# Designing a minibinder for a Kocuria head-tail adaptor protein

A tryptophan on a strand of the Kocuria head-tail adaptor protein offers a broad aromatic surface to a binder, here a helical miniprotein of 67 residues. All structures and binding effects below are computed estimates that await experimental testing.

Target sequence: MILLPNATAVILRPRVVNDMGSEFVDWEHPERIEFPGPCHVQDGATTETFERADSVETAYTLWAPLTPAVKPNDRVEFTYTAPPVTGTVTGLQVHGRPRVMIDPVDPDDSFQRVELTRLEG

Starting binder sequence: GEEELLRGVDERPDLPPDSAFFDVMYDAPEFSMSQKRAAERRFASSPGRSFEALREVVREAVAAARQ

Folding the sequences together gives this model.
């Protein structure tokens, strides 16, 4: 799948609670969904993103297994697994729609590219 | 082209080589996904996965794409 892994990652998906006809987003008890395999995380945006001058500032780019599919309202936490970098990064939200990268020779080697921005206070 | 891609590698000396590979190869529009995956397999198999190995993989990928 990812041949150059440096991280594991977890999706934090908010619950939507209906209270008297109004919908509220519950971030106190999000669903935690682990990716089944290793990921690769880059600091900042990819080169393609830099060519779009109006791009939102991306803190990290996550390359992850296709499943589970990341949704626009998800948040992400990841933990570095390869030296020299260590630790867990939290407080990240998905920006835009993840880009699916299909391997035409072996579709089972396909993955998604997810842009992550820091949550604003 | 080759020169632009290699400049991309040289402009990222503080990154781990695996990260520089992703920045240079996966964002390069001149390669198909199959070519990018082949380059990734080639680089992943290199001893030490150094910047010198990365430059070699880039040159090989460009040469292969010309065919």
């Amino acid at each position: 799948m990812i041949l150059l892994p440096n991280a594991t990652a977890v999706i934090l998906r908010p619950r939507v609670v209906n209270d008297m006809g109004s919908e509220f987003v519950d971030w106190e008890h999000p669903e935690r969904i682990e990716f089944p395999g290793p990921c690769h995380v880059q600091d900042g945006a990819t080169t393609e993103t830099f060519e779009r001058a109006d791009s939102v500032e991306t803190a990290y780019t996550l390359w992850a297994p296709l499943t589970p599919a990341v949704k626009p309202n998800d948040r992400v936490e990841f933990t570095y697994t390869a030296p020299p970098v260590t630790g867990t990064v939290t407080g990240l939200q998905v920006h835009g729609r993840p880009r699916v990268m299909i391997d035409p020779v072996d579709p089972d080697d396909s993955f998604q590219r997810v842009e992550l921005t820091r949550l604003e206070g | 082209g080759e020169e632009e891609l290699l400049r991309g590698v040289d402009e990222r000396p503080d990154l781990p080589p695996d990260s520089a590979f992703f920045d240079v190869m996966y964002d390069a529009p001149e390669f198909s996904m199959s070519q990018k995956r082949a380059a990734e397999r080639r680089f992943a198999s290199s001893p030490g996965r150094s910047f010198e190995a990365l430059r070699e993989v880039v040159r090989e990928a460009v040469a292969a794409a010309r065919q």

That tryptophan is the target's Trp63. Initially, the binder's second helix lies against it and the target's Leu4, His40 and Gln42, while the third helix reaches Leu3, Phe111, Asp103 and Asp109. Each step edits the working design, the best binder so far, and is compared with it.

## R12M/E40F

Does R12M/E40F make the binder bind better?

Prediction: No, it binds worse. In the binder's third helix, Glu40 hydrogen-bonds to the backbone of target Leu3, which phenylalanine's side chain cannot do. Binder Arg12 only grazes target Thr47, so Glu40 seems the larger loss, but the variant has no reliable pose to confirm this. The starting sequence remains the working design.

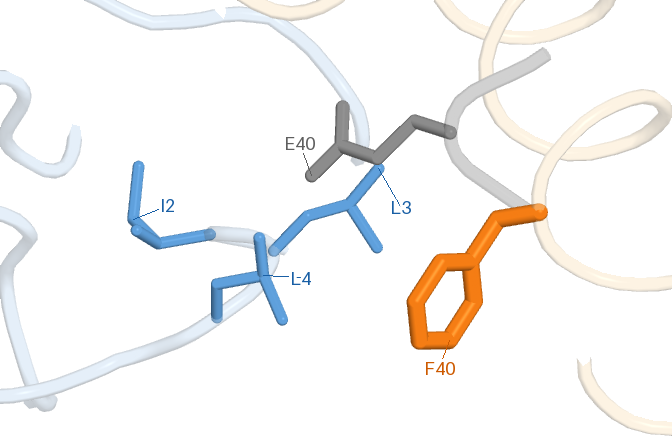
E40F beside target Ile2, Leu3 and Leu4, with the old side chain gray, the new one orange and target residues blue. Dashes in these pictures mark polar contacts in a single prediction; the text counts only contacts that most of the models share.

## F21M/Y26L/D27Q

Does F21M/Y26L/D27Q do anything to binding?

Prediction: Yes, it weakens it. On the binder's second helix, Phe21 rests on target Leu4, Tyr26 on Trp63 and Phe111, and Asp27 hydrogen-bonds to Thr46 and the Thr47 backbone. The variant's placement is uncertain, but losing aromatic surface may outweigh removing a negative charge near target Glu48. The edits are dropped.

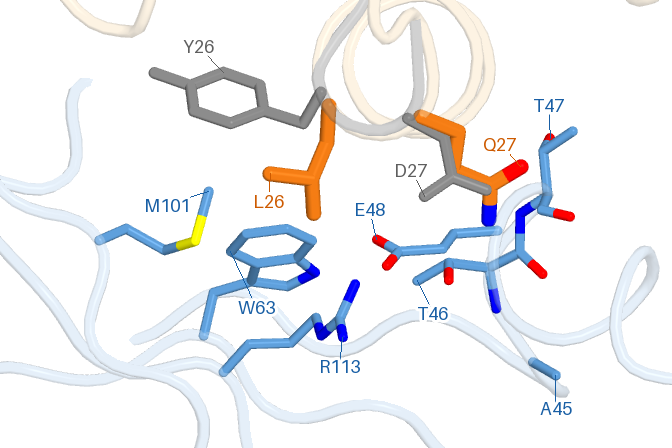
D27Q and Y26L overlaid on the earlier pose, near target Thr46, Thr47, Glu48 and Trp63.

## R12Q/A44L

Does the R12Q/A44L variant bind less or more avidly than the working design?

Prediction: Less avidly, so it is set aside. Binder Arg12 and Ala44 scarcely reach the target, and the variant cannot be placed with confidence. Leucine might crowd target Leu3 and Leu4, but the contacts do not explain the loss.

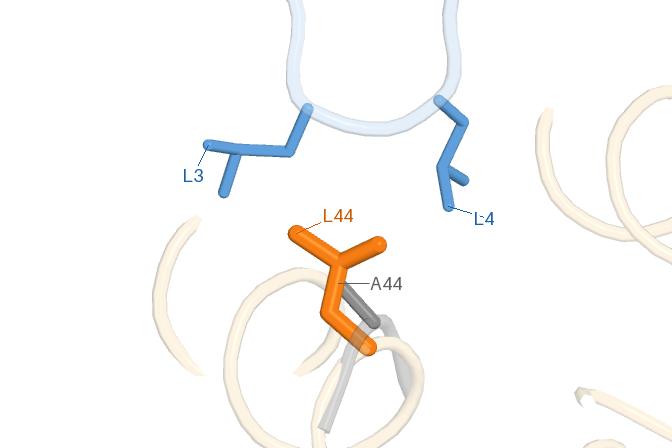
A44L overlaid on the earlier pose, beside target Leu3 and Leu4.

## R37V/R41E/A44M

Can you say whether R37V/R41E/A44M raises binding?

Prediction: It doesn't; it lowers it sharply. The binder's third-helix Arg37 and Arg41 both form salt bridges with target Asp103 and Asp109. Valine removes one positive charge and glutamate reverses the other, probably repelling that acidic patch, while methionine adds bulk near target Leu3. No dependable pose emerges, and the working design stands.

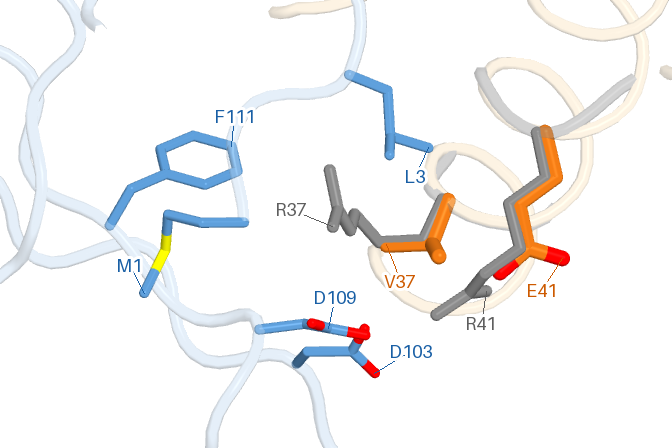
R37V and R41E overlaid on the earlier pose, near target Asp103, Asp109 and Phe111.

## D18N/F21L/R37Q

Does D18N/F21L/R37Q improve binding?

Prediction: No, binding falls. Binder Asp18 and Phe21 both touch target Leu4, and Gln37 lacks the charge that paired Arg37 with the target's aspartates. Either disturbance could matter, and the modelled arrangement is too uncertain to say. None of the edits is kept.

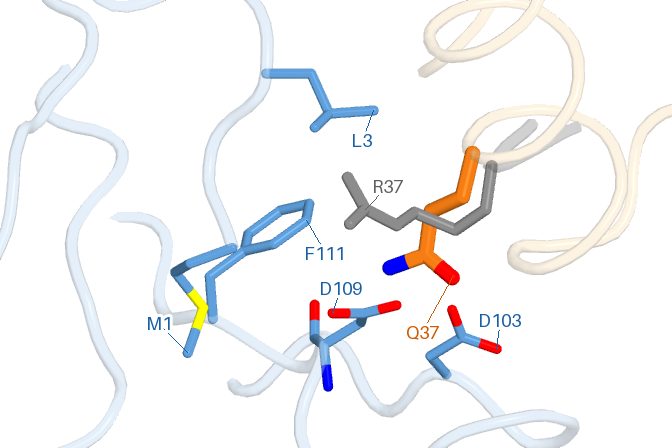
R37Q overlaid on the earlier pose, near target Met1, Asp103, Asp109 and Phe111.

## D18I/F22L/F43I

Does D18I/F22L/F43I affect binding at all?

Prediction: Yes, it weakens it. All three binder positions touch target Leu4, and Phe22 also meets His40, Gln42 and Trp63. Reshaping so much of Leu4's surroundings at once may spoil the fit, although no trustworthy pose shows how. The combination is discarded.

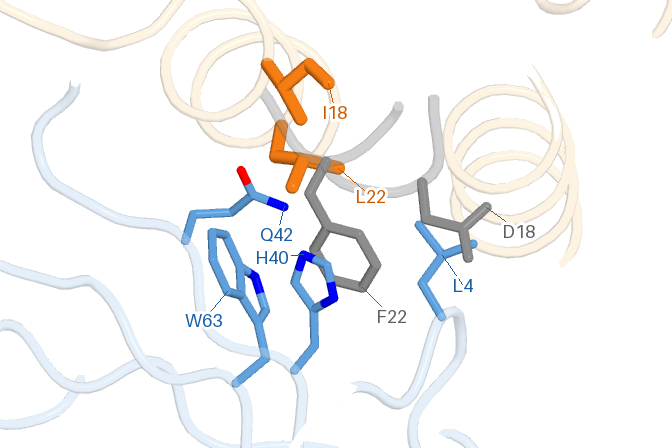
F22L and D18I near target Leu4, His40, Gln42 and Trp63.

## S19D/F22L/R37K

How avidly does S19D/F22L/R37K bind beside the working design?

Prediction: Far more avidly. Binder Ser19 only brushed the target, whereas Asp19 hydrogen-bonds to His40 and lies against Gln42. Leu22 gives up Gln42 but keeps Leu4, His40 and Trp63. Lys37 retains the hydrogen bond to the target's Met1 backbone and rests on Asp109 and Phe111, without arginine's salt bridges.

Binder Phe21 also leaves target Leu4, and Asp27 stops packing against Thr46. The smaller side chains at 22 and 37 may let the helices settle better, but no edit earns the credit alone. All three enter the working design.

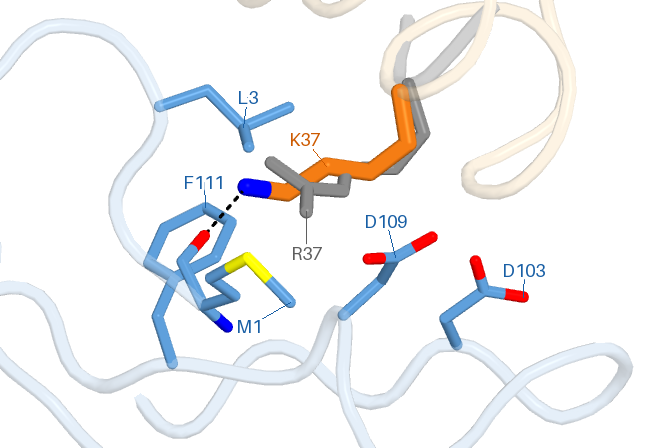
R37K near target Met1, Leu3, Asp103, Asp109 and Phe111.

## L22W/M33I/K37T

Would you say L22W/M33I/K37T raises binding?

Prediction: It doesn't; it lowers it greatly. Tryptophan may be too bulky where binder Leu22 meets target Leu4, His40 and Trp63. Short, branched isoleucine and threonine may lack the reach of Met33 and Lys37 toward target Phe111. No credible pose tests these ideas, and the edits are dropped.

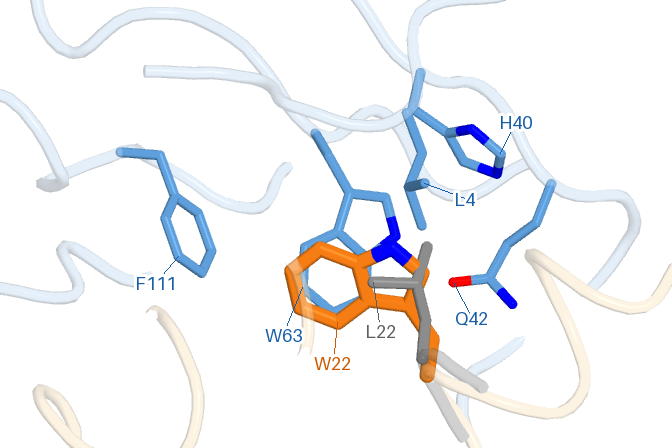
L22W overlaid on the earlier pose, among target Leu4, His40, Gln42 and Trp63.

## D19S/Y26F

Does D19S/Y26F make for a better binder?

Prediction: No, it binds far worse. Binder Asp19, the partner of target His40, loses its carboxylate, and Tyr26 loses its hydroxyl beside target Trp63, Met101 and Phe111. These polar groups may help position the second helix, but the variant's orientation is unresolved and the effects cannot be separated. Both residues stay as they were.

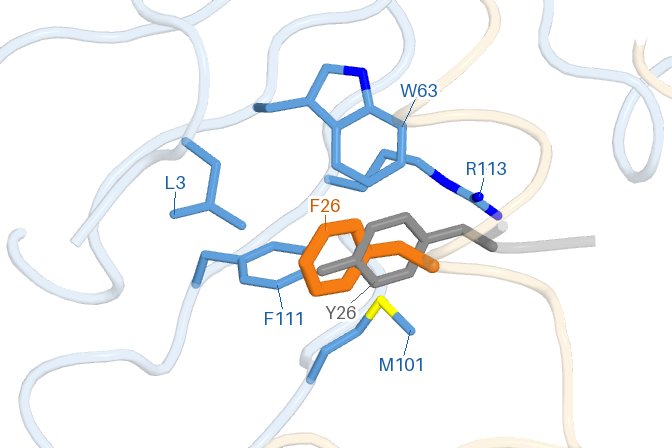
Y26F near target Trp63, Met101, Phe111 and Arg113.

## R12H/D23N/F43W

Does R12H/D23N/F43W change binding?

Prediction: Yes, it weakens it severely. Binder His12 loses the hydrogen bond Arg12 now makes to target Thr47, while Asn23 still bonds to Gln42 and Trp43 still touches Leu4.

Salt bridges appear from binder Asp27 to target Arg113, and from Lys37 to Asp103 and Asp109. However, Lys37 leaves Met1 and Phe111, and binder Ser34 loses its hydrogen bond to Asp103. The new charge pairs apparently cannot compensate, and the variant is set aside.

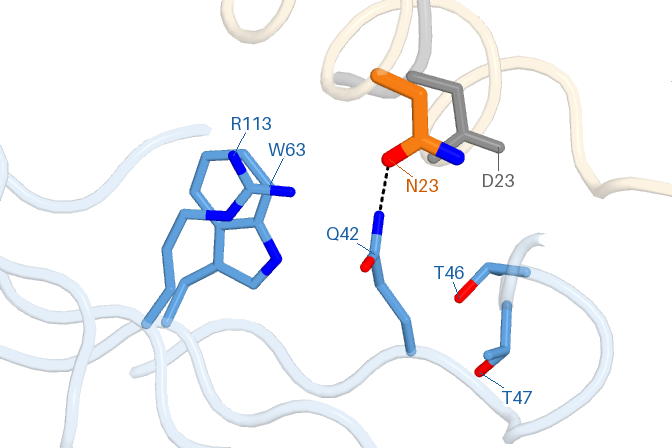
D23N near target Gln42, Thr46, Thr47 and Arg113.

## M33I/E40D

Is the M33I/E40D variant less or more avid than the working design?

Prediction: Far less avid. Binder Met33 lies across target Met101, Asp103 and Phe111, and Glu40 against Leu3 and Leu4. Both replacements are shorter and may fall short of these surfaces, though the variant's pose remains in doubt. Neither is retained.

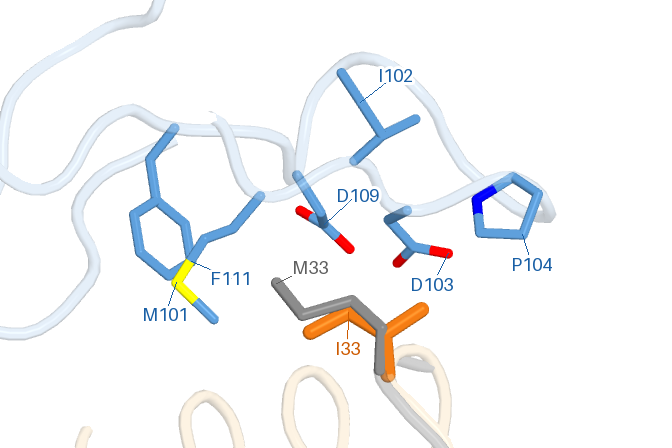
M33I overlaid on the earlier pose, near target Met101, Asp103 and Phe111.

## D23E/S45A

Can you say whether D23E/S45A strengthens binding?

Prediction: It doesn't; binding drops steeply. Binder Glu23 keeps the hydrogen bond to target Gln42, adds bonding to Thr47, and touches Thr46 and Trp63. Position 45 makes no lasting contact either way.

Meanwhile, binder Ser34 loses target Asp103, Lys37 loses Met1 and Phe111, and Glu11 approaches the like-charged target Glu51. The longer side chain may shift the binder at the third helix's expense. The working design is unchanged.

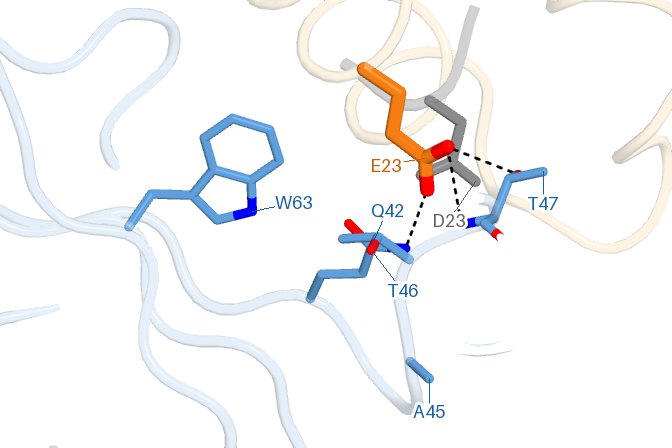
D23E near target Gln42, Thr46, Thr47 and Trp63.

## L22E/K37Y

Does L22E/K37Y help the binder bind?

Prediction: No, it binds much worse. Glutamate brings charge to the largely nonpolar spot where binder Leu22 meets target Leu4 and Trp63. Tyrosine replaces the flexible amine that Lys37 offers the target's Met1 backbone. Either could be costly, and no convincing pose distinguishes them. Both are dropped.

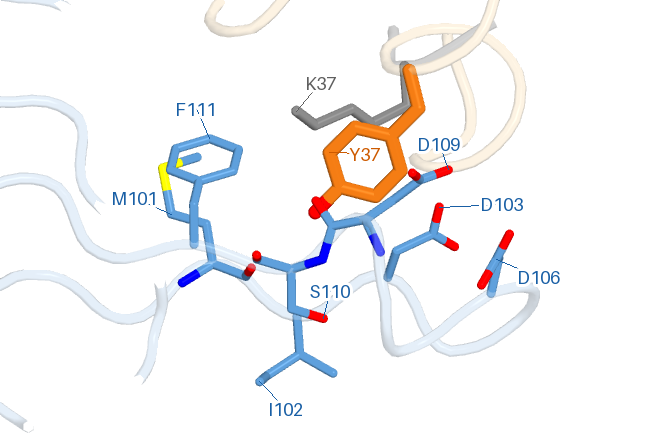
K37Y overlaid on the earlier pose, near target Met101, Asp103, Asp109 and Phe111.

## L22F/S34G

Does L22F/S34G have any effect on binding?

Prediction: Yes, it weakens it greatly. Binder position 22 regains its original ring, which may fit less well beside target Trp63. Glycine removes the hydroxyl that binder Ser34 can offer target Asp103 and may loosen the third helix. The structure is too uncertain to divide the blame, and neither edit is kept.

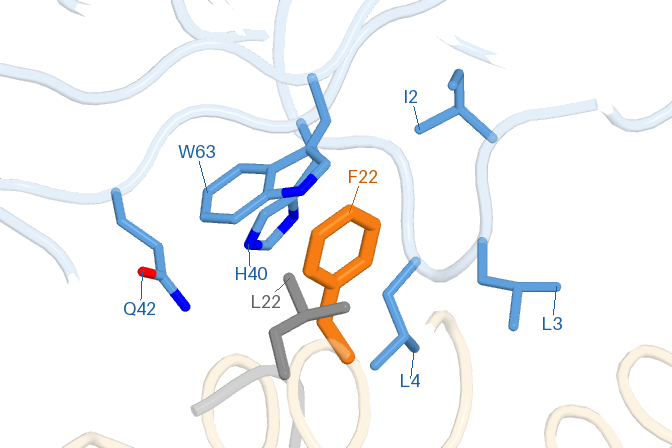
L22F among target Leu4, His40, Gln42 and Trp63.

## R12K/K37F/F43W

Does R12K/K37F/F43W bind less or more avidly than the working design?

Prediction: Much less avidly. Binder Phe37 spreads over target Met101 to Asp103 and Asp109 to Phe111, but cannot make lysine's hydrogen bond to Met1. Lys12 only skims target Thr47, and Trp43 stays on Leu4.

Binder Asp27 gains a salt bridge to target Arg113, but Ser34 loses Asp103 and Arg49 leaves Leu4. Wider packing probably makes a poor substitute for polar contacts near the aspartates. The variant is discarded.

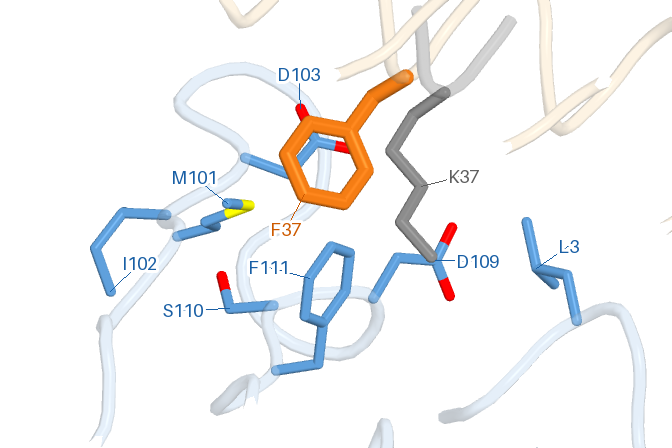
K37F near target Met101, Asp103, Asp109 and Phe111.

## P13S/D23N

Would you say P13S/D23N increases binding?

Prediction: It does. Binder Asn23 keeps the hydrogen bond to target Gln42 and adds packing on Thr46. Asp27 gains a salt bridge with target Arg113, while Arg12's hydrogen bond to Thr47 disappears. Loop position 13 has no stable target contact before or after.

Both edits join the working design. A neutral amide may suit this spot, but D23N also appeared in an unfavorable combination, so its own contribution is uncertain.

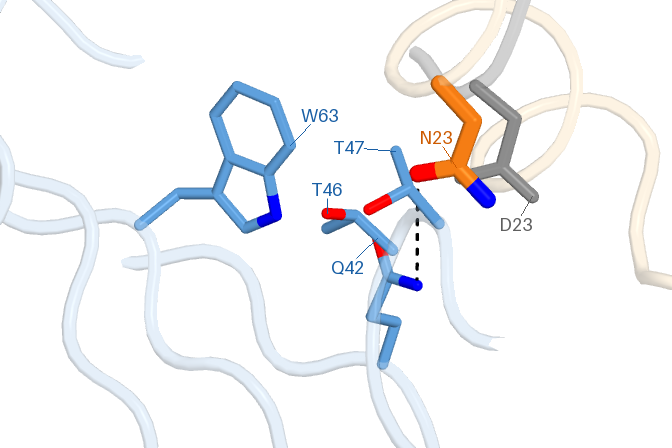
D23N beside target Gln42, Thr46, Thr47 and Trp63.

## D19S/K37R/V58L

Does D19S/K37R/V58L make the binder bind better?

Prediction: No, it binds worse. Binder Ser19 preserves the contacts with target His40 and Gln42. Arg37 keeps Met1 and Phe111 and adds a salt bridge to Asp109, while fourth-helix Leu58 stays off the interface.

Elsewhere, binder Asn23 trades target Gln42 for Thr47, and Glu40 loses its hydrogen bond to the Leu3 backbone. Those losses may outweigh the new contacts, so the working design stands.

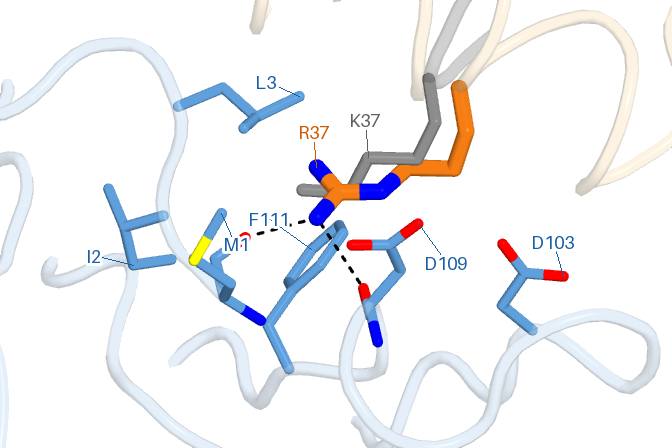
K37R near target Met1, Leu3, Asp109 and Phe111.

## The resulting design

The best design overall carries P13S/S19D/F22L/D23N/R37K. It is predicted to bind far better than the start, with a confidently modelled interface.

Final binder sequence: GEEELLRGVDERSDLPPDDAFLNVMYDAPEFSMSQKKAAERRFASSPGRSFEALREVVREAVAAARQ

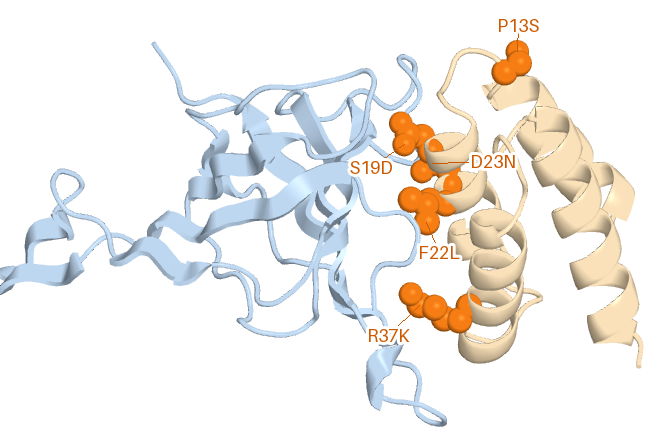
The whole final complex, with the target pale blue, the binder pale orange and side chains that differ from the start as orange spheres.

## What does this target want from a binder?

Every step combined edits, so individual preferences are inferences. On the binder's second helix, the predictions favor a medium nonpolar Leu22 against target Leu4, His40 and Trp63, and Tyr26 against Trp63, Met101 and Phe111. Around them, they favor polar partners: Asp19 for target His40, Asn23 for Gln42, and Asp27 for Arg113.

On the third helix, they favor flexible Met33 over target Met101 and Phe111, Ser34 bonding to Asp103, Lys37 reaching the Met1 backbone, and positive Arg41 beside Asp109. Binder Glu40 bonds to the target's Leu3 backbone, while Asp18, Phe43 and Arg49 help cover Leu4.

The predictions discourage bulk or charge at binder position 22, short branched side chains at 33 or 37, rings at 37, and negative charge facing the target's aspartates. They also argue against extra contacts that come at the cost of the third helix's hydrogen bonds.